# Substitutions in a minibinder against a Chloroflexota pseudouridine synthase

The surface this binder covers, on a pseudouridine synthase from Chloroflexota, centres on a stretch of helix with small, nonpolar side chains. Around it lie loops and bits of strand that offer prolines, aromatic rings, a few charges and exposed backbone.

Target sequence: MIKIIYSDEVILVIDKPAGLHTLPDGYDANLPYVRGMLEPEYGRLWIVHRLDRETSGVLVLARTAEAHRALNTQFEQHQVRKIYHALVVGSPDWKETTVRLPLRTNVGHRHRTAVDPQRGKPAVTHLRVLERFEGTTLVEAAPETGRTHQIRAHLAALGYPIVGDELYGGGPSPAGLSLHALSLEITHPVTGERMKFEAENSKLRLPK

Starting binder sequence: MSEEFKRLYAEGKRAVQRAFKSEKLEDYRKAYNILMEALKIAPEKRKAAIRFQLNILEAFIEVKEAEQ

Co-folded model of the target and the binder:
């Protein structure tokens, strides 16, 4: 059901499918979510970071409280490297750019992320064009921070919303949100080894 | 979609990037005005994205005006 990329006594790394919540939905607790599906087999799990329900790709969970604290520190101190691929509407004029627009999450009844210069928290996303198509562009996104919907809001702010991102102006797509968490690089919370995990089976559908 | 819309929207997106880089009130206002004009003639499928950008520009304009 959920593909396991790596497992040991202290961490569990999965390839999260699109459409699955990381945590229970606040309005319908009966909806399936990653932790609830995995705990019967793997024991108690702690969340250290999240992917949007609509986003697929690499997600790490802690299996002990100590690993949870160690991983939280890495994420908070920006010591992890996260790489995403996004298919965006349009063709950016730039080849690379960095977006440093502050974000305030959970705004309004739709729970959108706002770019908010007064109340937003710092957010930084590095963007690089990988390949241009007719009407769309494949972009690599490397966020330094992990605000909710960060990549989606930052791309939309520039005028290049993600294909299938109905919340931020990318319109509907049969394939859903064209955003994929391709890889995650962390320091193992016990051994100190630098480890990189990649999703093998969660790839964007690209135009021909 | 019309050639007029395509030109205006491209100009607006360039103005947005310029404003985010310069952080000058005049650049935010210029980007806002161009995107407002683009919105008036935008195809329905593009309006949500343009409105999202306009809301952002409005927030920055308010902050910069308060600093003046």
């Amino acid at each position: 059901m959920i593909k396991i990329i790596y497992s040991d006594e202290v961490i569990l790394v999965i390839d999260k499918p699109a459409g699955l919540h990381t945590l229970p939905d606040g309005y319908d607790a009966n909806l399936p979510y990653v932790r609830g599906m995995l705990e019967p087999e793997y024991g108690r799990l702690w969340i250290v970071h999240r992917l949007d329900r609509e986003t697929s790709g690499v997600l790490v969970l802690a299996r002990t409280a100590e690993a949870h604290r160690a991983l939280n520190t890495q994420f908070e101190q920006h010591q992890v490297r996260k790489i995403y691929h996004a298919l965006v509407v349009g063709s950016p004029d730039w080849k690379e750019t960095t977006v440093r627009l502050p974000l305030r999450t959970n705004v309004g009844h739709r729970h959108r992320t706002a770019v908010d210069p007064q109340r937003g928290k710092p957010a930084v996303t590095h963007l690089r064009v990988l390949e241009r198509f007719e009407g769309t562009t494949l972009v690599e996104a490397a966020p330094e921070t992990g605000r909710t919907h960060q990549i989606r809001a930052h791309l939309a702010a520039l005028g290049y919303p993600i294909v299938g991102d109905e919340l931020y102006g990318g319109g509907p797509s049969p394939a859903g949100l064209s955003l994929h968490a391709l890889s995650l690089e962390i320091t193992h919370p016990v051994t100190g080894e630098r480890m990189k995990f990649e999703a093998e089976n969660s790839k964007l559908r690209l135009p021909k | 979609m019309s050639e007029e819309f395509k030109r205006l929207y491209a100009e607006g997106k360039r103005a947005v990037q310029r404003a985010f880089k310069s952080e000058k009130l005049e650049d935010y206002r210029k980007a806002y005005n161009i995107l407002m004009e683009a919105l008036k003639i935008a195809p329905e499928k593009r309006k949500a994205a343009i409105r999202f950008q306009l809301n952002i520009l409005e927030a920055f304009i308010e902050v910069k005006e308060a600093e003046q």

The binder has 68 residues, so every higher residue number below belongs to the target. From the binder's first helix, K13 rests on target G159 and Y160, and F20 on L101, A157 and L158. From its third helix, F52, Q53 and I56 gather around target A157, with A49 against G169 on one side and A59, F60 and V63 against P117 on the other.

All structures and effects here come from computation, not from experiment. Each variant is built on the best design so far, the incumbent, and compared with it.

1. I'd call V16F/I56F a loser for predicted binding, by a wide margin. In the starting binder, V16 on the first helix grazes target A157, while I56 on the third sits against V115 and A157. With both changed to phenylalanine, the model finds no reliable placement for the binder. Two rings aimed at the same spot may overcrowd it, though neither can be blamed individually.

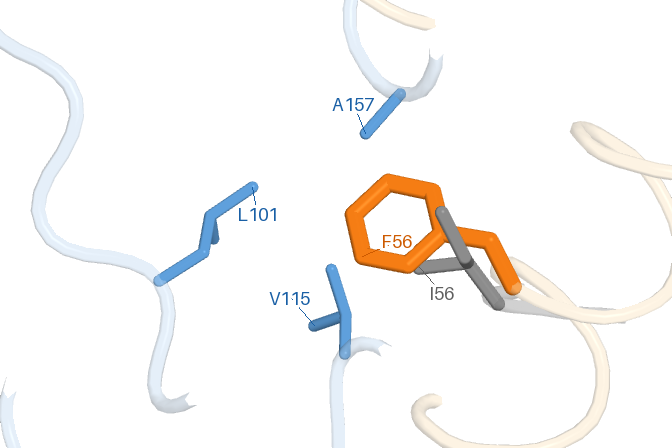
I56F beside target L101, V115 and A157, with the old side chain in gray, the new one in orange and target residues in blue. Dashes in these pictures mark polar contacts in a single prediction; some don't hold up in repeat predictions, and the text doesn't count them.

2. Computationally, the binder carrying F60L binds more favorably than the incumbent. On the third helix, F60 touches target L101, V115 and P117, whereas leucine keeps only P117. The contacts alone don't explain the gain, although a smaller, more flexible nonpolar side chain may settle more easily against this loop. F60L is carried forward.

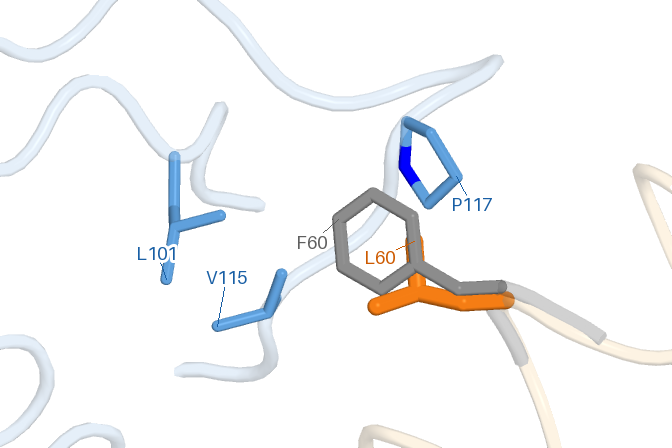
F60L with target L101, V115 and P117.

3. If I had to sum up the prediction for K13W/R14W, it'd be much worse. On the incumbent's first helix, K13 lies against target G159 and Y160, and R14 forms a salt bridge with D93. The double tryptophan variant has no dependable docked structure. Losing two positive charges near an aspartate could be responsible, as could adding two bulky rings.

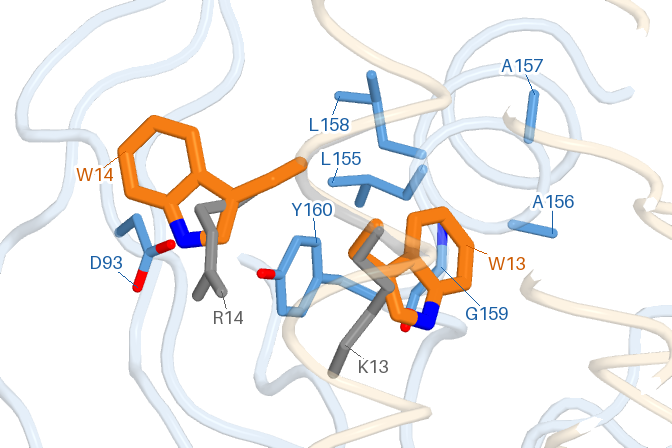
K13W/R14W laid onto the earlier design's pose, with target D93 and L155 through Y160.

4. The binding call for F52Y/Q53R is a large predicted loss. At binder position 52, contacts with target A156, A157 and Y168 shrink to A156 alone. At 53, arginine still touches A157 and G159, but the backbone hydrogen bond moves from A157 to A156. Elsewhere, binder Q17 picks up T97 and L158, L60 reaches L101, and A49 leaves G169. This suggests that the interface shifts to accommodate the pair, without showing which substitution drives it.

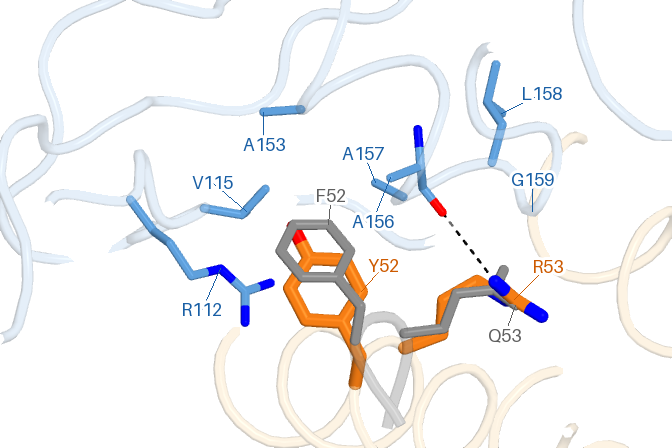
F52Y/Q53R among target residues including A156, A157 and G159.

5. With F52W in place, the binder is predicted to hold the target more loosely. Tryptophan keeps target A156 and Y168 and trades A157 for R112. Binder Q17 gains L158, but A49 loses G169 and Q53 loses G159. The double ring may be large enough to nudge its neighbors on the third helix away from the surface.

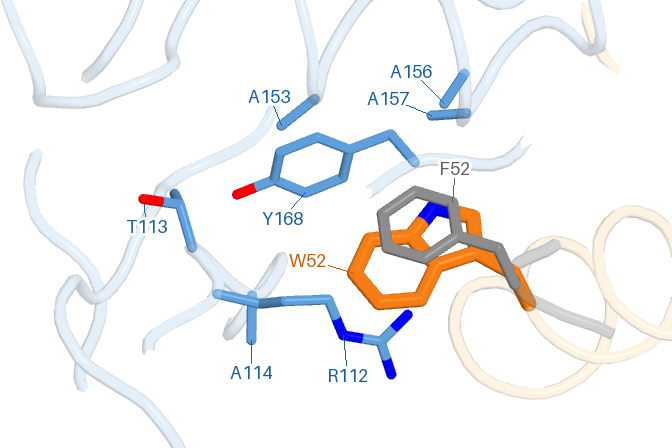
F52W with target residues including R112, A156, A157 and Y168.

6. I'd call A49H a heavy loser in the binding prediction. The binder's small A49, on the third helix, sits against target G169, and with histidine there the complex cannot be modelled with confidence. Glycine lets a partner come very close to the backbone, so a rigid, polar ring plausibly has too little room.

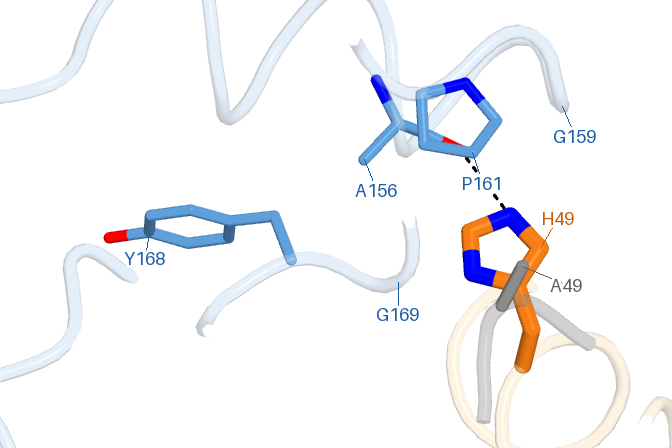
A49H near target A156, G159, P161, Y168 and G169.

7. Computationally, F52Y on its own compares favorably with the incumbent. The ring stays on target A156 and Y168, gives up A157 and gains a hydrogen bond to the backbone of T113. Tyrosine's hydroxyl makes that bond possible and may be what helps in this version of the binder. The result also points to Q53R, alone or through the pairing, as the trouble in variant 4. The incumbent now carries F52Y/F60L.

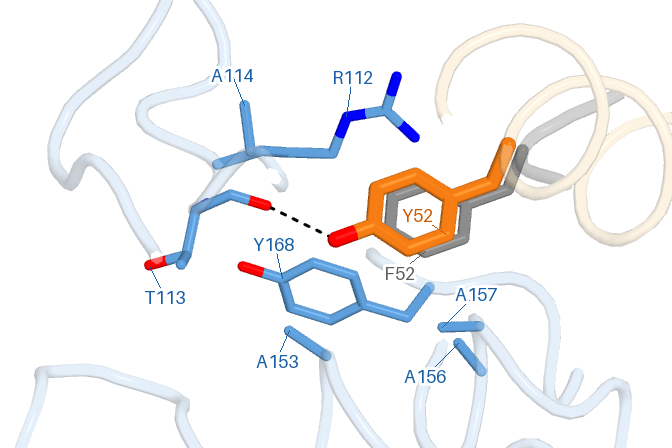
F52Y with target residues including T113, A156, A157 and Y168.

8. Summed up briefly, the prediction for Q53I is far worse. Binder Q53 lies against target A157 and G159 and hydrogen bonds to the A157 backbone, while the isoleucine variant yields no trustworthy pose. Isoleucine's branched, nonpolar side chain cannot make that bond, so it may leave a backbone group covered but without a partner.

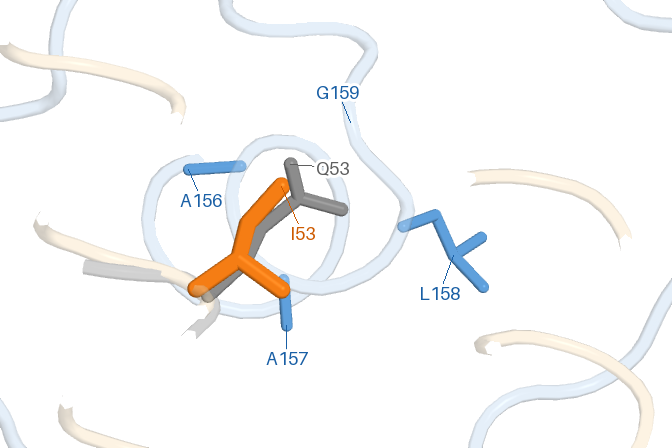
Q53I beside target A156, A157, L158 and G159.

9. The computed binding call for Q53Y is a large loss. Tyrosine still touches target A157, but the backbone bond and the G159 contact disappear, and the binder docks differently. Having a polar group is apparently not enough here: glutamine's length and slim amide seem to matter too.

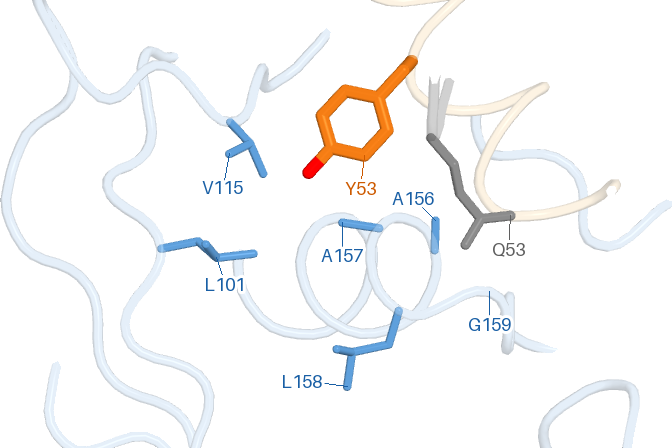
Q53Y with target L101, V115 and A156 through G159.

10. Once K13D/A59L is introduced, the binder is expected to bind more loosely. Aspartate at 13 leaves target G159 and hydrogen bonds to Y160 and the D93 backbone. Leucine at 59 rests on P117, where alanine only brushes V115 and P117. Binder Y9, A10 and R46 gain contacts too, but F20 loses A157, A49 loses G169 and Y52 loses its bond to T113. The new contacts may come at the expense of the original fit, and an acid next to target D93 could add repulsion.

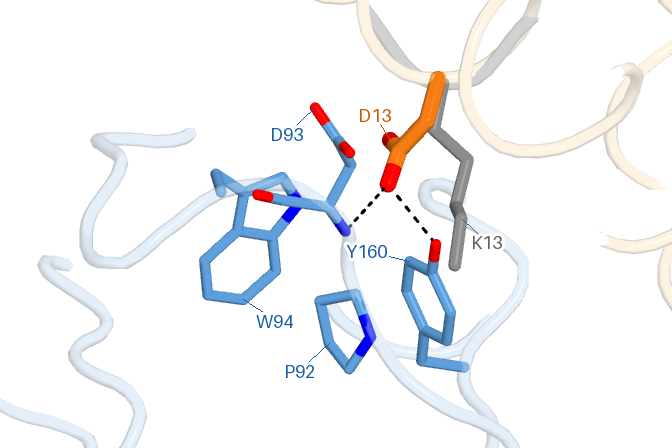
K13D with target P92, D93, W94 and Y160, the old binder laid onto the new pose.

11. If I had to sum up the forecast for R14M in a word, it'd be worse. Methionine still touches target D93 from the first helix, but it cannot form arginine's salt bridge. Since the contact survives, the missing charge pair is the likeliest cost.

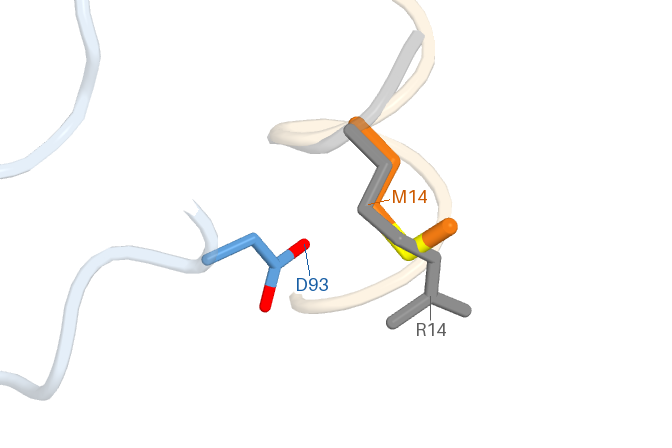
R14M next to target D93.

12. The binding call for A49V/A59K is a predicted gain. At binder position 49, valine trades alanine's contact with target G169 for A156 and P161, both good nonpolar partners. At 59, lysine turns a glancing approach into packing on P117 and a hydrogen bond to the V115 backbone. Binder Y52 also picks up A157, while Q53 lets go of G159. Either substitution could supply the benefit, and both join the incumbent.

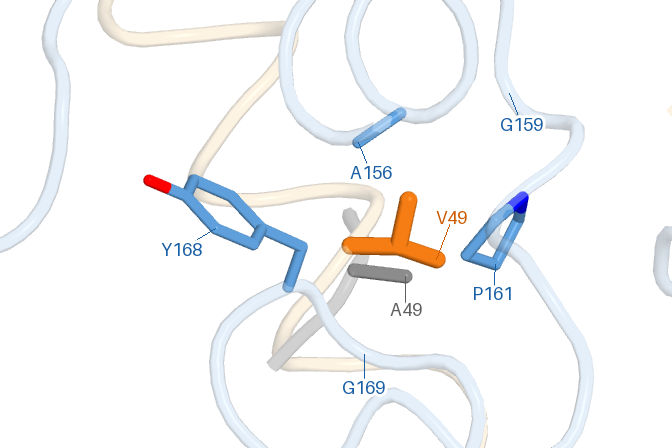
A49V among target A156, G159, P161, Y168 and G169.

13. With K13V/K59W, the modelled binder holds the target far more loosely. Valine at 13 keeps target Y160 but not G159. Tryptophan at 59 abandons V115 and P117 for D116 and R119, hydrogen bonding to D116. Binder Y9 and V49 gain contacts, yet R14 comes off D93, and Q17 loses both W94 and its hydrogen bond to T97. The first helix seems to be partly unseated, though the two substitutions can't be separated.

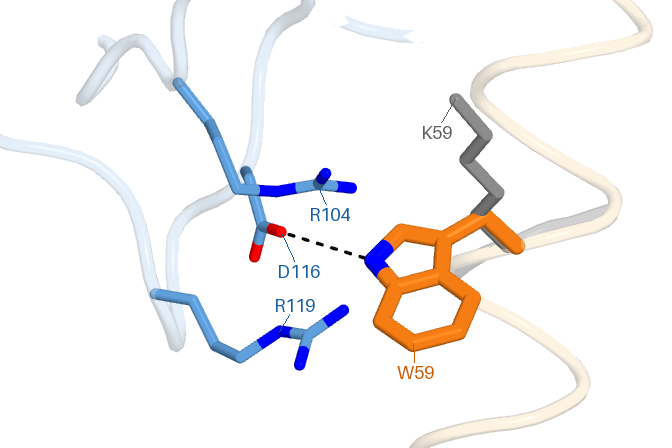
K59W with target R104, D116 and R119, the old binder laid onto the new pose.

14. I'd call R14F/V63F neutral for predicted binding. Phenylalanine at 14 loses the salt bridge and hardly reaches target D93, while at 63, late in the third helix, it covers P117 and Q118 as valine does. Binder Y52 loses A157, and K59 loses its backbone bond. Given the cost of R14M, the larger side chain at 63 may be compensating, or the salt bridge may matter less here. The incumbent stays.

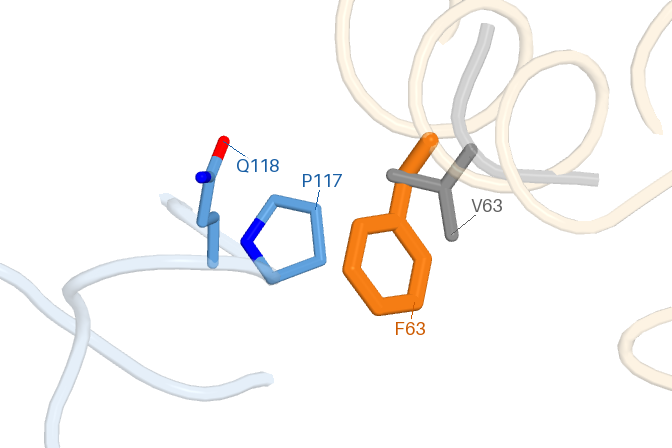
V63F against target P117 and Q118.

15. Computationally, the binder carrying R46W binds comparably to the incumbent. Early in the third helix, R46 only skims target V89, whereas tryptophan lies against both V89 and P161. Meanwhile, binder Q53 loses a hydrogen bond that the incumbent makes to the L158 backbone. The added packing and the lost bond may cancel, and R46W is not kept.

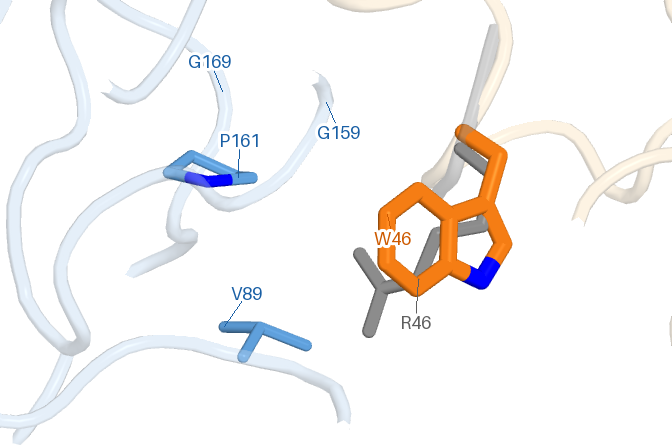
R46W with target V89, G159, P161 and G169.

16. In a word, the prediction for Y52F is neutral. Going back to phenylalanine removes the bond to the target's T113 backbone, keeps R112, A156, A157 and Y168, and adds A153. Tyrosine's advantage in variant 7 therefore seems to depend on context, fading once A49V/A59K is present. The incumbent retains Y52.

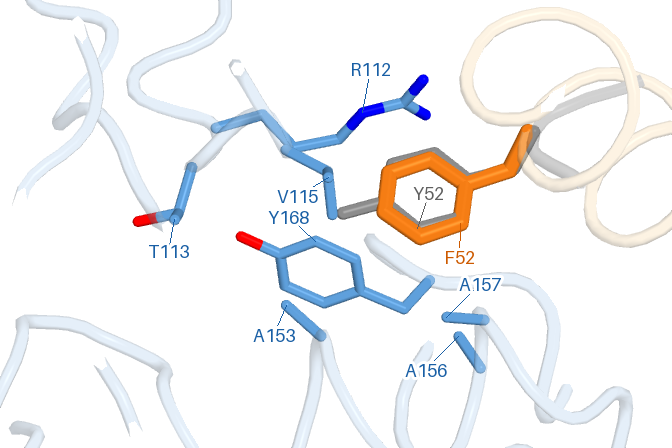
Y52F with target residues including R112, T113, A153, A156, A157 and Y168.

17. The computed binding call for K45N is no change. Lysine and asparagine alike make only glancing contact with target G169. This third-helix position is probably too peripheral for the swap to register, and K45 stays.

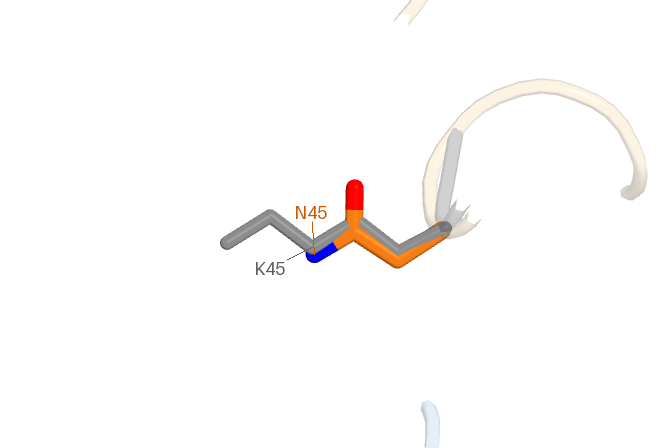
K45N, with no target residue close enough to be drawn.

18. With Y52I in place, the binder is predicted to bind about as before. Isoleucine keeps only target Y168, giving up R112, A156, A157 and the T113 bond, while binder V49 and Q53 both gain G159. Those neighbors may make up for the smaller side chain, so a ring appears dispensable in this background. The incumbent is unchanged.

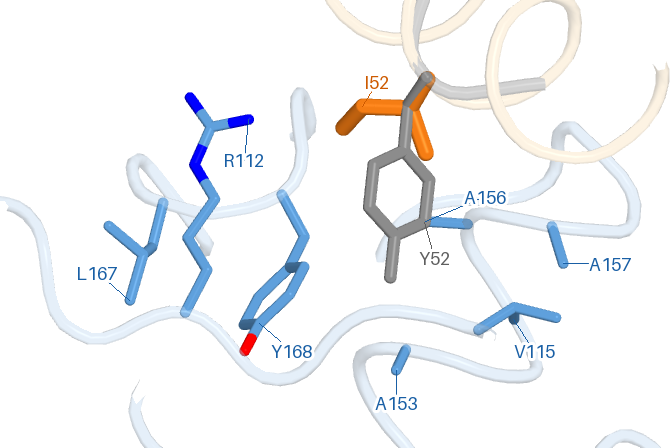
Y52I with target residues including R112, A156, A157 and Y168.

The best design overall is variant 12, which carries A49V/F52Y/A59K/F60L. It is predicted to bind far better than the starting design, and its interface is modelled with confidence.

Final binder sequence: MSEEFKRLYAEGKRAVQRAFKSEKLEDYRKAYNILMEALKIAPEKRKAVIRYQLNILEKLIEVKEAEQ

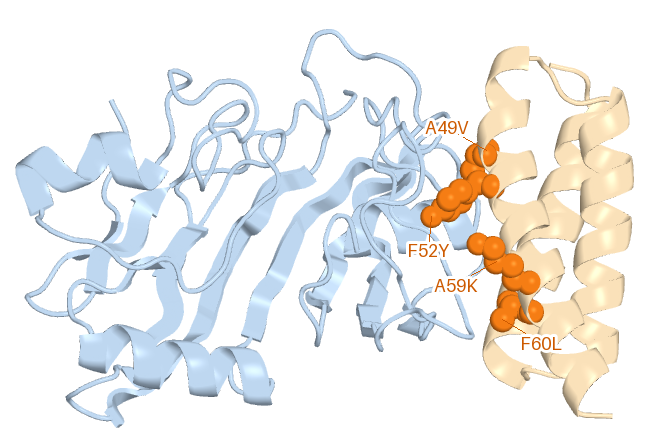
The whole final complex, with the target in pale blue, the binder in pale orange and the side chains that differ from the start as orange spheres.

So what does this target want? At the centre, the predictions favor glutamine at binder position 53, hydrogen bonding to the backbone of target A157 and L158. Every variant that replaces it fares far worse. Nonpolar F20 and I56 pack beside it on A157, although neither is tested alone. Position 52 accepts tyrosine, phenylalanine or isoleucine in the final background, with tyrosine ahead of phenylalanine in an earlier one.

On the flanks of the third helix, the predictions favor leucine over phenylalanine at 60, and the pairing of a compact valine at 49 with a lysine at 59 that reaches the target's V115 backbone. V63 completes the cover over target P117 and Q118. On the first helix, the favored design keeps K13 along target G159 and Y160, a positive R14 opposite D93, and a polar Q17 bonded to T97.

The main thing to avoid is extra bulk where the surfaces already meet closely. Histidine at 49, tryptophan at 52, tyrosine at 53, paired phenylalanines at 16 and 56, and paired tryptophans at 13 and 14 all weaken predicted binding. Variants with large rings toward the edges, at 46 or 63, are tolerated but bring no predicted gain.